Minibinder edits on an Hsp70 family protein: residue changes and their predicted effects

The target is an Hsp70 family protein from Mycobacteriaceae, and the sequence used here may be one domain of it. Hsp70 proteins are ATP-dependent chaperones that help other proteins fold.

Target sequence: MRVGIDFGTTHTVVALVDRGNYPVVSFDGVDAWPSLIAANAAGELRFGVDAAAVRHDRHWSVLRSIKRLLNDAGPQTEVTLAGRSYRLSELLAGFLAQLKNDLLLRSNGCLTPGETIEAAISVPANASSAQRLLTLDAFVAAGFHVVALLKRAVRRQPRIRPSVPPHYHRQT

The site combines several strands (residues 2-6, 12-15, 118-122 and 148-151) with the loops beside them and two helix residues, Arg132 and Leu136. Much of it is hydrophobic, but Arg2, Arg132, Arg152, Arg155 and Arg156 add positive charge, and Asp6 and Glu118 add negative charge. Every structure and every binding effect described here is computed, and none has been measured.

The binder is a minibinder of 64 residues.

Starting sequence: MDFDFEIEDLDDDDEELQKKVEKRYKELEKKYSKNANGSERDFTLMLLLVYLELREEVRKKKKQ

Folding the sequences together gives this model.
């Protein structure tokens, strides 16, 4: 099965290749998977839809900005959640493992259990080498076969002028 | 409006595939310009899927 995955700050979106059509996958009828991690004091973790189900429970702490944490992250970055310390790389791998499981069990994607999931994934346009590697390693650890990374498309600057050097200005 | 992007294939460095993707991108960019403002996220997801589809077409031709 071949999937495109856009790991977003608020929601993760998955789409399929279907003969020139690119339908978005729904999870229990919802087109977006929540980008949430929840933990309790006992060290239990929940991800995505399961994390959203406990987001208003006082016994659970919710991490909402996983993708933003990657902006400043290294291999050793840790996060405190519900009084326990976790390595961000391990949290991200667990998050993506749950996404894979929900693709198999809770989605309209029609995936066969044990089927290889080939993925093309997005990374931020300005992703550092560390962010790229942390993201890639987490997808691989979760059991995706990552075949391509796309640096996120950004709108081109409308004022690109290839050769106008004669007027010297202090700023660009 | 134009988009800049970069795709890295982890298994294969296929120049034919890269050229096909660039051609398809120009067609998609033209279509988006006519139909108002598409989001960068929607365009990124579409590019991922177009890339996967073209990649499989190229790989099938080389195997057969």
């Amino acid at each position: 099965m071949r999937v495109g995955i856009d790991f977003g700050t608020t929601h993760t979106v998955v789409a399929l290749v279907d003969r020139g059509n690119y339908p978005v996958v729904s999870f229990d009828g919802v087109d977006a998977w929540p980008s949430l991690i929840a933990a309790n004091a006992a060290g239990e973790l929940r991800f995505g839809v399961d994390a959203a189900a406990v987001r208003h429970d006082r016994h659970w702490s919710v991490l909402r900005s996983i993708k933003r944490l990657l902006n400043d992250a290294g291999p050793q970055t840790e996060v405190t959640l519900a009084g326990r310390s976790y390595r961000l790389s391990e949290l991200l791998a667990g998050f993506l493992a749950q996404l894979k499981n929900d693709l198999l069990l809770r989605s309209n994607g029609c995936l066969t259990p044990g089927e290889t999931i080939e993925a093309a994934i997005s990374v931020p346009a300005n992703a550092s080498s560390a962010q790229r590697l942390l993201t890639l390693d987490a997808f691989v650890a979760a059991g995706f076969h990552v075949v391509a990374l796309l640096k996120r498309a950004v709108r081109r600057q409308p004022r690109i002028r290839p050769s106008v050097p004669p007027h010297y200005h202090r700023q660009t | 409006m134009d988009f800049d992007f970069e795709i890295e294939d982890l298994d294969d460095d296929d120049e034919e595939l890269q050229k096909k993707v660039e051609k398809r991108y120009k067609e998609l960019e033209k279509k988006y310009s006519k139909n108002a403002n598409g989001s960068e996220r929607d365009f990124t997801l579409m590019l991922l899927l177009v890339y996967l589809e073209l990649r499989e077409e190229v790989r099938k031709k080389k195997k057969q």

Two parts of the binder meet the target. Its N-terminal segment, residues 1-10, forms backbone hydrogen bonds with the target's 147-156 stretch, while Glu8 makes a salt bridge with the target's Arg132. Its second helix sets Leu45, Leu48, Leu49 and Leu52 against hydrophobic target residues, with Arg41 and Glu56 paired to the target's Asp6 and Arg2. Edits are tried on the running best, which changes only when a mutant is predicted to bind better.

The first mutant carries Leu52Phe. In the starting design, Leu52 sits on the second helix and packs against the target's Arg2, Val3, Val17 and Ala120. Predicted binding is strongly improved, and Phe52 joins the running best. The ring now reaches the target's Glu118, Ala119 and Val147 while keeping Arg2 and Ala120. The larger aromatic surface probably suits this mostly hydrophobic patch.

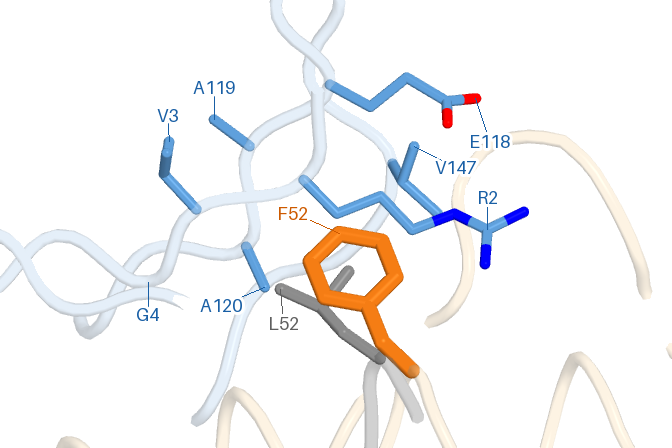
Close-up of Leu52Phe, with the old side chain gray, the new one orange and the target's Arg2, Val3, Gly4, Glu118, Ala119, Ala120 and Val147 blue. Dashes in these pictures mark polar contacts in a single prediction; the text counts only contacts that most of the models share.

The next mutant combines Phe52Glu and Glu53Tyr. Phe52 has the contacts just described; its neighbor Glu53 packs on the target's Val17 and Tyr22 and hydrogen-bonds to Tyr22. The predicted effect is strongly negative, and the running best stands. The model gives no settled pose, so new contacts cannot be described. A charged Glu52 among hydrophobic residues and near the target's Glu118 is a likely problem, though the two edits cannot be separated.

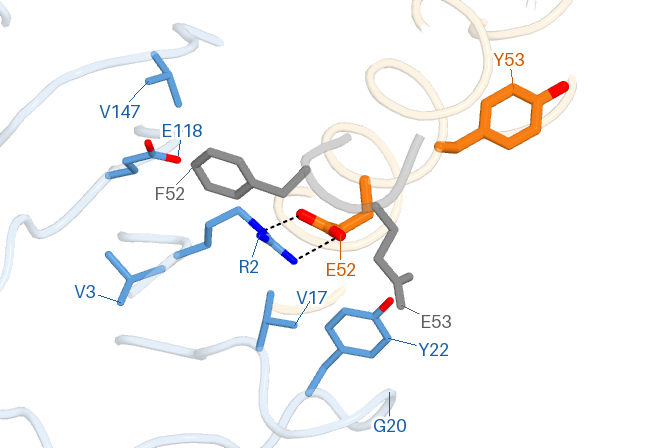
Close-up of Phe52Glu and Glu53Tyr with the target's Arg2, Val3, Val17, Gly20, Tyr22, Glu118 and Val147.

Leu45Phe is tried alone. Leu45, also on the second helix, packs on the target's Ile5, Asp6, Val13 and Ala15. Predicted binding is greatly reduced, so Leu45 stays. The mutant has no reliable modelled pose; the bulkier ring may simply be too large for this spot.

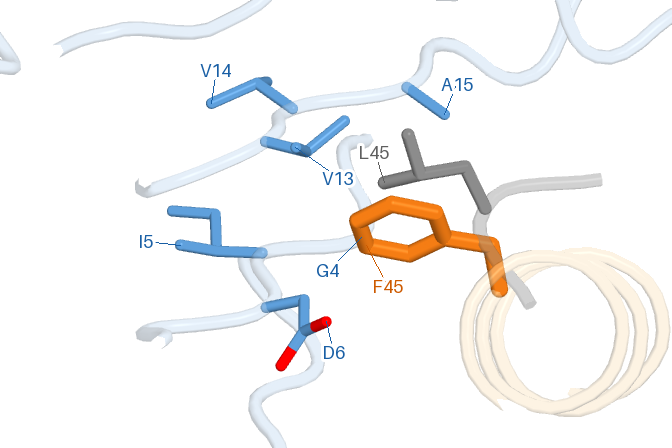
Close-up of Leu45Phe with the target's Gly4, Ile5, Asp6, Val13, Val14 and Ala15.

Asp9Glu and Met46Asp come together. Asp9, in the binder's first strand, only grazes the target's Val147 and Ala148, whereas Met46 on the helix packs on the target's Tyr22. Predicted binding is reduced, and neither edit is kept. Both new residues hold their predecessors' contacts, but Ile7 loses the target's Ala148 and Leu10 loses Leu149. Replacing hydrophobic Met46 with a charged residue beside an aromatic one may contribute.

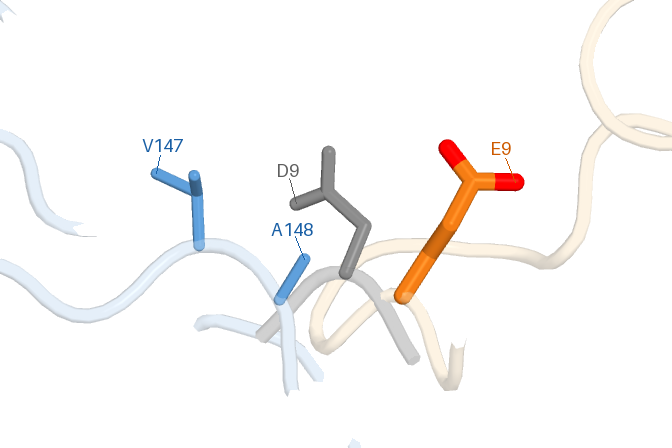
Close-up of Asp9Glu with the target's Val147 and Ala148.

Asp42Glu is a single edit on the second helix, at a residue with no steady contact to the target. Predicted binding is essentially unchanged, and the running best is retained. Glu42 makes no steady contact either, which fits a small, charge-preserving edit away from the interface.

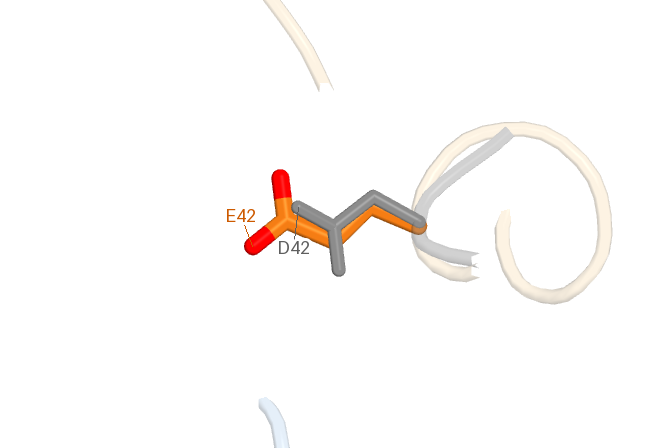
Close-up of Asp42Glu, where no target residue is close enough to be drawn.

Phe52Val and Arg55Val are then paired. Phe52 covers the target's Arg2, Glu118, Ala119, Ala120 and Val147, and Arg55, one turn further along the helix, also packs on Val147. The mutant is predicted to bind far worse and is set aside. No dependable pose emerges. Valine offers much less surface than either original residue, a plausible cause that leaves their shares unknown.

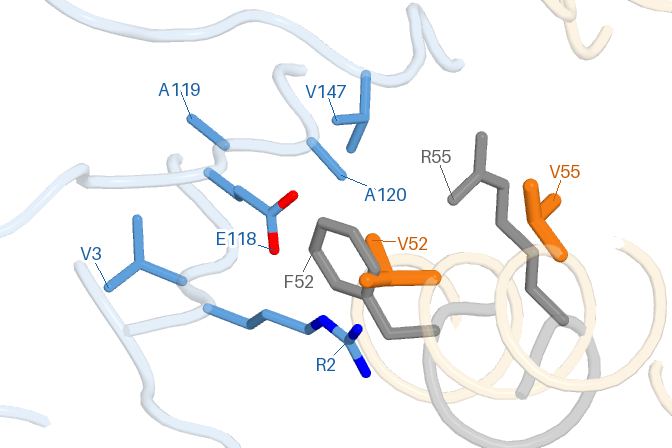
Close-up of Phe52Val and Arg55Val with the target's Arg2, Val3, Glu118, Ala119, Ala120 and Val147.

A triple mutant holds Asp4Gln, Glu8Trp and Arg41Leu. Asp4 makes a backbone hydrogen bond with the target's Ala153 and a salt bridge with Arg155. Glu8 pairs with the target's Arg132 and bonds through its backbone to Leu149. Arg41 forms a salt bridge with the target's Asp6, and its side chain hydrogen-bonds to the backbone of His11. The predicted effect is strongly negative, and the running best remains. The pose is unresolved, but all three edits remove a charge that had an opposite partner, which may explain the loss jointly.

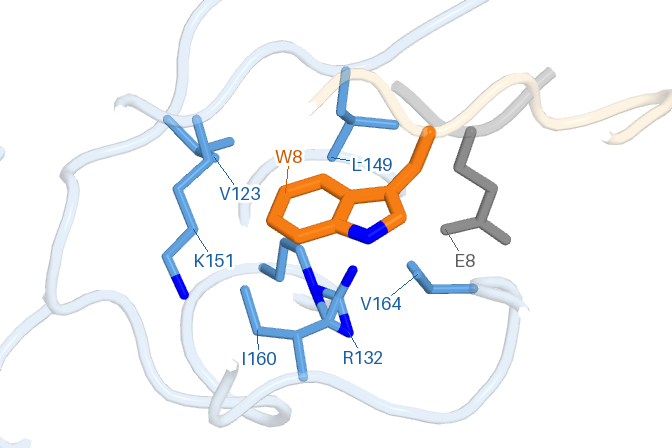
Close-up of Glu8Trp with the target's Val123, Arg132, Leu149, Lys151, Ile160 and Val164.

Asp11Asn, Tyr25Trp and Glu53Lys form another triple. Asp11 hydrogen-bonds to the target's His145, Tyr25 on the first helix packs on Leu150, and Glu53 holds Val17 and Tyr22. Predicted binding drops sharply, and the edits are dropped. The pose shifts: Asn11 merely brushes the target's Val147, while Trp25 and Lys53 find no steady contact. The loss of anchoring at all three positions is a reasonable, shared explanation.

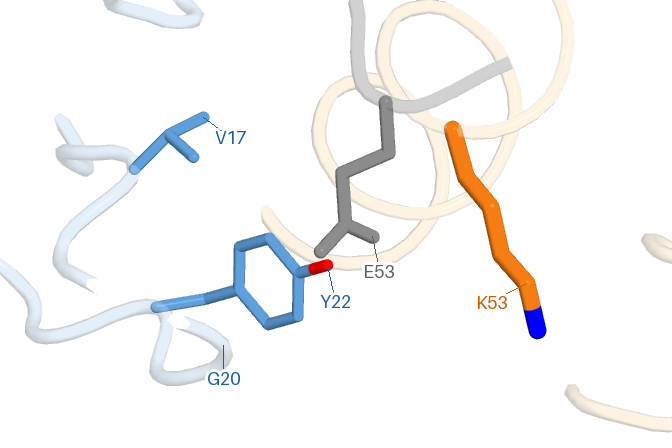
Close-up of Glu53Lys with the target's Val17, Gly20 and Tyr22.

The next mutant has Glu8Val, Leu10Met and Leu45Asn. Glu8 carries the salt bridge to the target's Arg132; Leu10 packs on Leu136, Val146, Val147 and Leu149 and shares a backbone hydrogen bond with Val147; Leu45 packs on Ile5, Asp6, Val13 and Ala15. The computed result is much weaker binding, so the running best stands. Without a trustworthy pose, the likeliest inference is a combined cost from losing Glu8's charge and placing polar Asn45 in a largely hydrophobic spot.

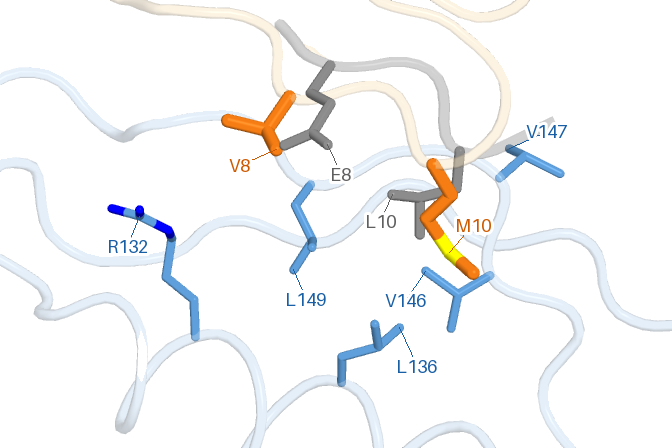
Close-up of Leu10Met and Glu8Val with the target's Arg132, Leu136, Val146, Val147 and Leu149.

Asp11Ala, Tyr25Val and Leu48Arg follow. Asp11 and Tyr25 touch the target's His145 and Leu150 as before, and Leu48 packs on Gly4, Ala120, Ile121 and Leu150. Predicted binding is greatly reduced, and none of the edits is carried forward. The mutant's placement is uncertain. A long, charged Arg48 is probably unwelcome among these hydrophobic residues, although the other edits may also matter.

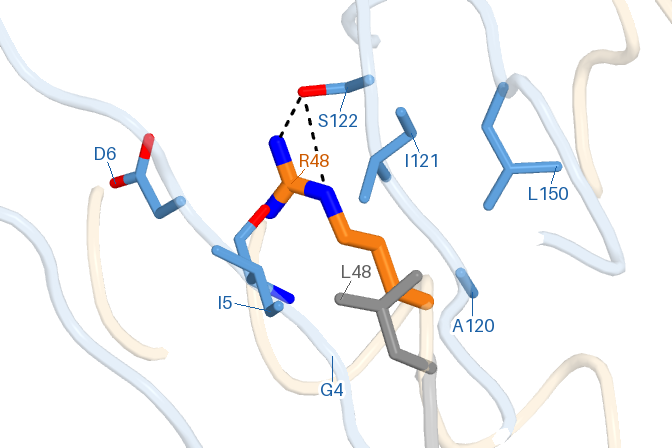
Close-up of Leu48Arg with the target's Gly4, Ile5, Asp6, Ala120, Ile121, Ser122 and Leu150.

Glu8Met, Leu49Tyr and Phe52Tyr are combined next. Glu8 and Phe52 have their familiar partners, and Leu49 packs on the target's Val3, Ala15, Leu16, Val17 and Tyr22. Predicted binding is about the same, and the running best is kept. Met8 retains the backbone bond to Leu149 but not the salt bridge. Tyr49 keeps Val17 and Tyr22, and the side chain of Tyr52 hydrogen-bonds to the backbones of Val3, Glu118 and Ala120. Arg41, however, loses its bonds to Asp6 and His11, so gains and losses may offset each other.

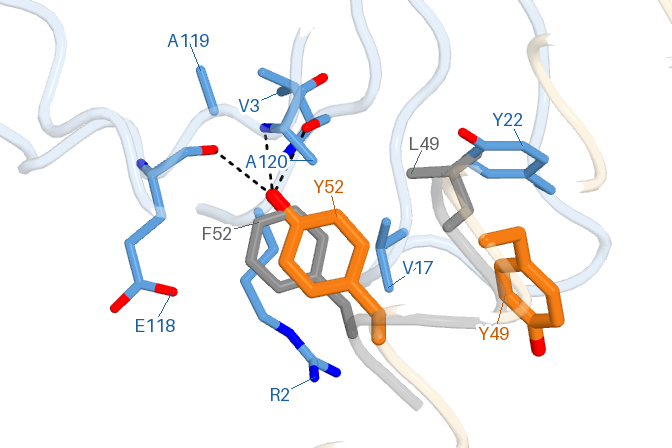
Close-up of Phe52Tyr and Leu49Tyr with the target's Arg2, Val3, Val17, Tyr22, Glu118, Ala119 and Ala120.

Met1Gln, Asp2Tyr and Asp9Leu alter the N-terminal segment. Met1 packs on the target's Val154, Asp2 makes a backbone hydrogen bond with Arg155, and Asp9 grazes Val147 and Ala148. Predicted binding is improved, and all three edits enter the running best. Yet Gln1 touches Val154 only lightly, Tyr2 keeps the same backbone bond, and Leu9 still just grazes its neighbors. These contacts do not explain the gain, nor show which edit matters.

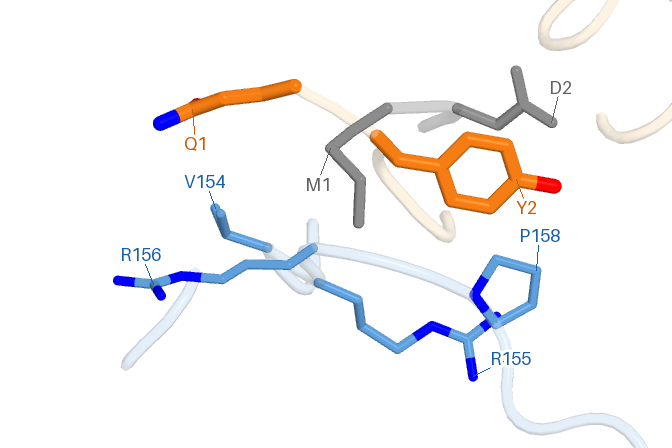
Close-up of Asp2Tyr and Met1Gln with the target's Val154, Arg155, Arg156 and Pro158.

Leu48Ile, Val50Pro and Arg55Val return to the second helix. Leu48 packs on the target's Gly4, Ala120, Ile121 and Leu150, Val50 packs on Tyr22, and Arg55 now forms a salt bridge with Glu118. The predicted effect is strongly negative, and the running best does not change. Ile48 keeps only Ala120 and Leu150, Pro50 scarcely meets Tyr22, and Val55 has no steady partner. Proline commonly disrupts helices, so Pro50 is a likely contributor, but not an isolated one.

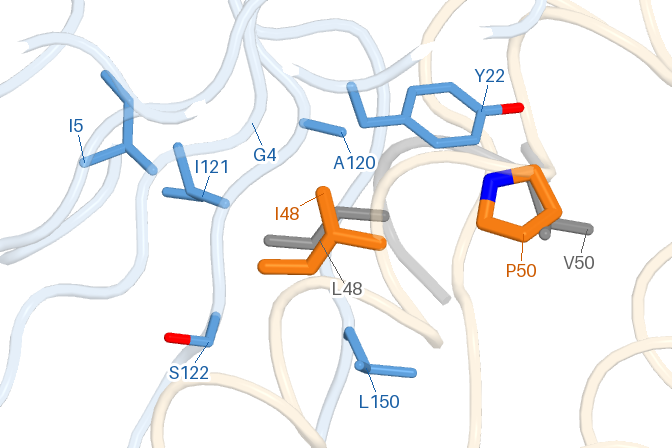
Close-up of Leu48Ile and Val50Pro with the target's Gly4, Ile5, Tyr22, Ala120, Ile121, Ser122 and Leu150.

In the mutant with Leu49Ala and Tyr51Phe, the original Leu49 packs on the target's Ala15, Leu16, Val17 and Tyr22, and Tyr51 on Val147 and Ala148. Predicted binding barely moves, and the running best is retained. Ala49 still meets Val17 and Tyr22, and Phe51 preserves both of Tyr51's contacts. The retained contacts suggest why the smaller side chain and the lost hydroxyl are tolerated together.

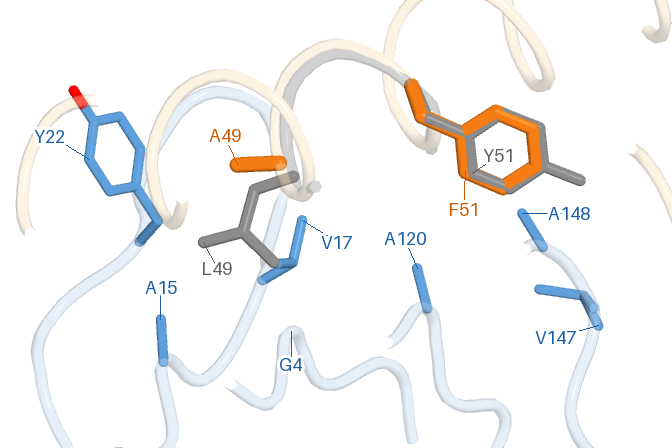
Close-up of Leu49Ala and Tyr51Phe with the target's Gly4, Ala15, Val17, Tyr22, Ala120, Val147 and Ala148.

Leu45Phe is tested again, now with Leu47Ile. Leu45 packs on the target's Asp6, Val13 and Ala15, and Leu47 on Leu150. Predicted binding is far weaker, and both leucines stay. Phe45 actually touches more of the target, adding Gly4, Ile5 and Val14, while Ile47 keeps Leu150. More contacts do not mean a better fit here; crowding by the larger ring is one possible reason.

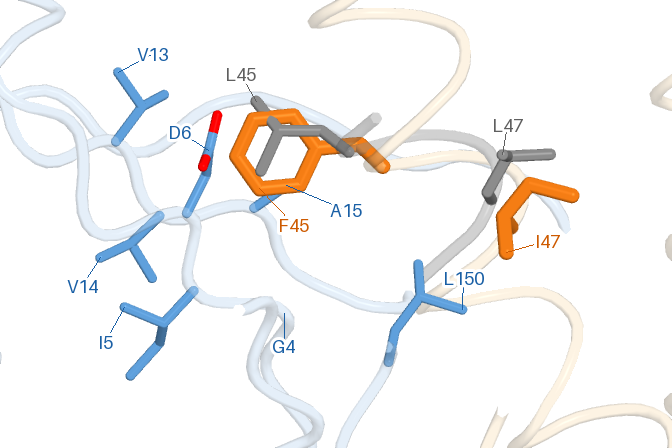
Close-up of Leu45Phe and Leu47Ile with the target's Gly4, Ile5, Asp6, Val13, Val14, Ala15 and Leu150.

Ile7Leu and Leu9Pro change the first strand. Ile7 packs on the target's Ala148, and Leu9 lies at the edge of Val147 and Ala148. Predicted binding is improved, and the running best takes up both edits. Leu7 packs on Leu150 instead, while Pro9 stays at the margin; nearby, Glu6 gains packing on Lys151. The altered hydrophobic packing of Leu7 may help, but the edits are not separated.

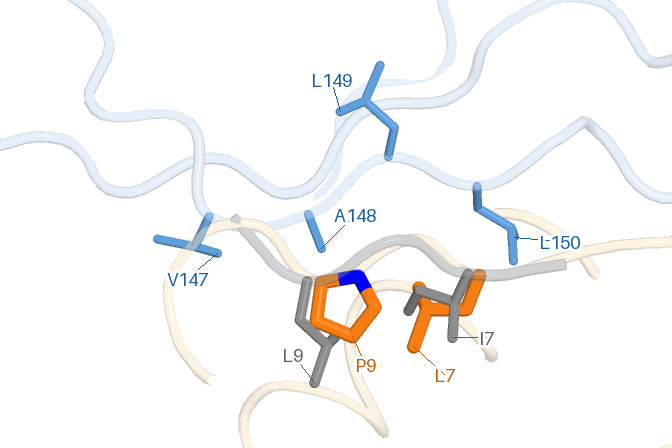
Close-up of Ile7Leu and Leu9Pro with the target's Val147, Ala148, Leu149 and Leu150.

Asp11Lys stands alone. Asp11, in the loop after the first strand, packs on the target's Val147 and shares a backbone hydrogen bond with it, with the like-charged Glu118 nearby. Predicted binding is greatly reduced, and Asp11 remains. Lys11 has no settled pose. Its positive charge might be expected to suit Glu118, so the known contacts leave this result unexplained.

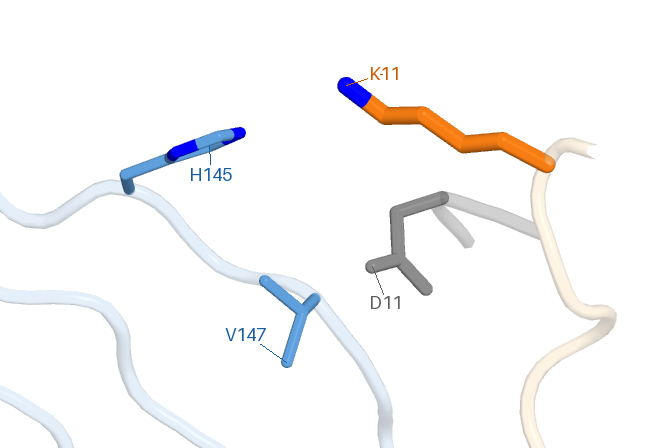
Close-up of Asp11Lys, with the variant laid onto the earlier design's pose and the target's His145 and Val147 drawn.

Thr44Lys accompanies Leu45Phe in another mutant. Thr44 packs on the target's Arg152, and its side chain hydrogen-bonds to the backbone of Ala153; Leu45 packs on Asp6 and Val13. The predicted effect is strongly negative, leaving the running best in place. Lys44 gains a salt bridge with Asp6 and Phe45 again spreads over more residues, but Thr44's bond to Ala153 is gone. Phe45's size may again be a burden, with an unknown share due to Lys44.

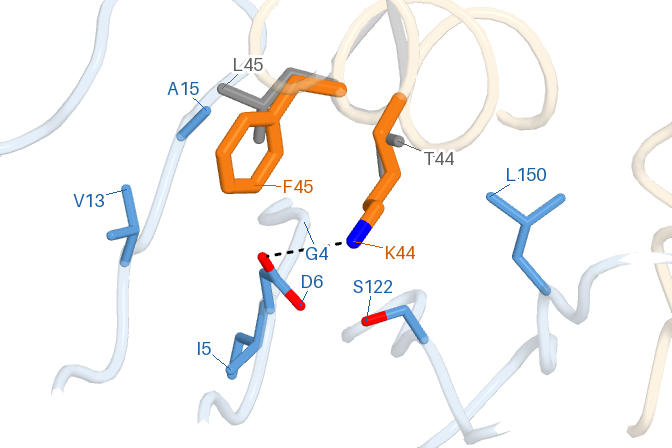
Close-up of Leu45Phe and Thr44Lys, with the old binder laid onto the new pose and the target's Gly4, Ile5, Asp6, Val13, Ala15, Ser122 and Leu150 drawn.

Asp42Glu and Leu45Phe are also paired. Asp42 has no steady contact, and Leu45 packs on the target's Asp6 and Val13. Predicted binding is reduced, and the running best is unchanged. Glu42 remains without a partner, while Phe45 reaches Gly4, Ile5 and Ala15 as well. As Asp42Glu alone has almost no predicted effect, Phe45 is the likelier source of the loss, again perhaps through its bulk.

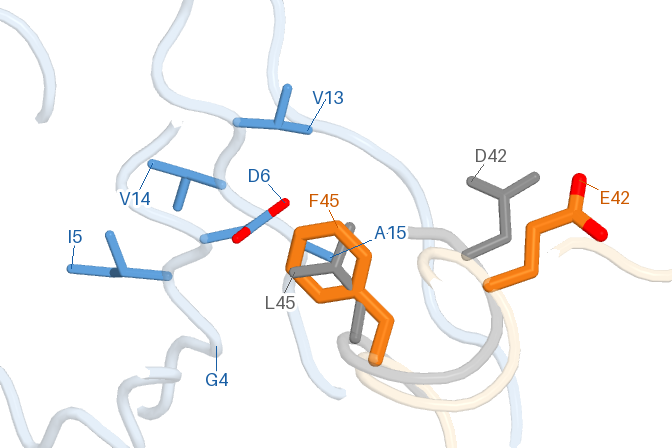
Close-up of Leu45Phe and Asp42Glu with the target's Gly4, Ile5, Asp6, Val13, Val14 and Ala15.

The overall best design is therefore the one holding Met1Gln, Asp2Tyr, Ile7Leu, Asp9Pro and Leu52Phe relative to the start. Its predicted binding is far better than that of the starting design, and its modelled interface is confident.

Final sequence: QYFDFELEPLDDDDEELQKKVEKRYKELEKKYSKNANGSERDFTLMLLLVYFELREEVRKKKKQ

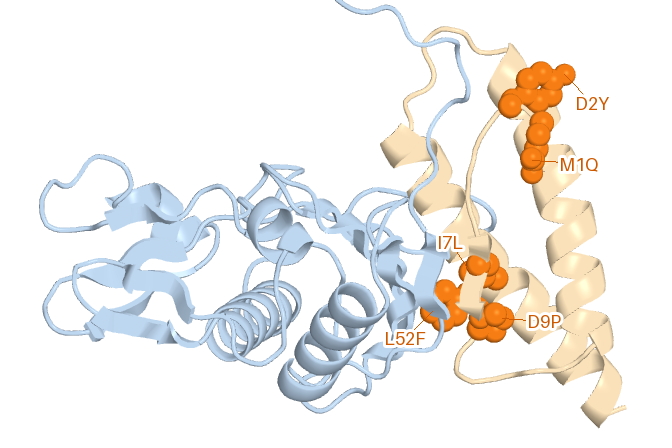
The whole final complex, with the target pale blue, the binder pale orange and the side chains that differ from the start shown as orange spheres.

Taken together, the predictions favor a binder whose second helix fills the target's hydrophobic surface with well-sized side chains. Position 52 carries the clearest lesson: phenylalanine is strongly preferred to leucine, tyrosine is tolerated in combination, and mutants with valine or glutamate fare badly. Position 45 favors leucine, since every mutant with phenylalanine is predicted to bind worse, even when it touches more of the target. Leucine also looks best at position 48, although its replacements were tested only in combinations. Position 49 is more forgiving, accepting tyrosine or alanine in mixed mutants.

Charge matters around this core. Arg41 facing the target's Asp6, and Glu8 facing Arg132, are sensible to keep, but Glu8 is not strictly required, because one combination with methionine holds its predicted binding. Asp11 should not become lysine, and Glu53, beside the target's Tyr22, is best left alone, with the caution that its edits never came singly. In the N-terminal segment, Gln1, Tyr2, Leu7 and Pro9 belong to improved combinations, so their separate worth is unknown. What the predictions advise against is bulk at position 45, charge within the hydrophobic core and, more tentatively, proline in the second helix.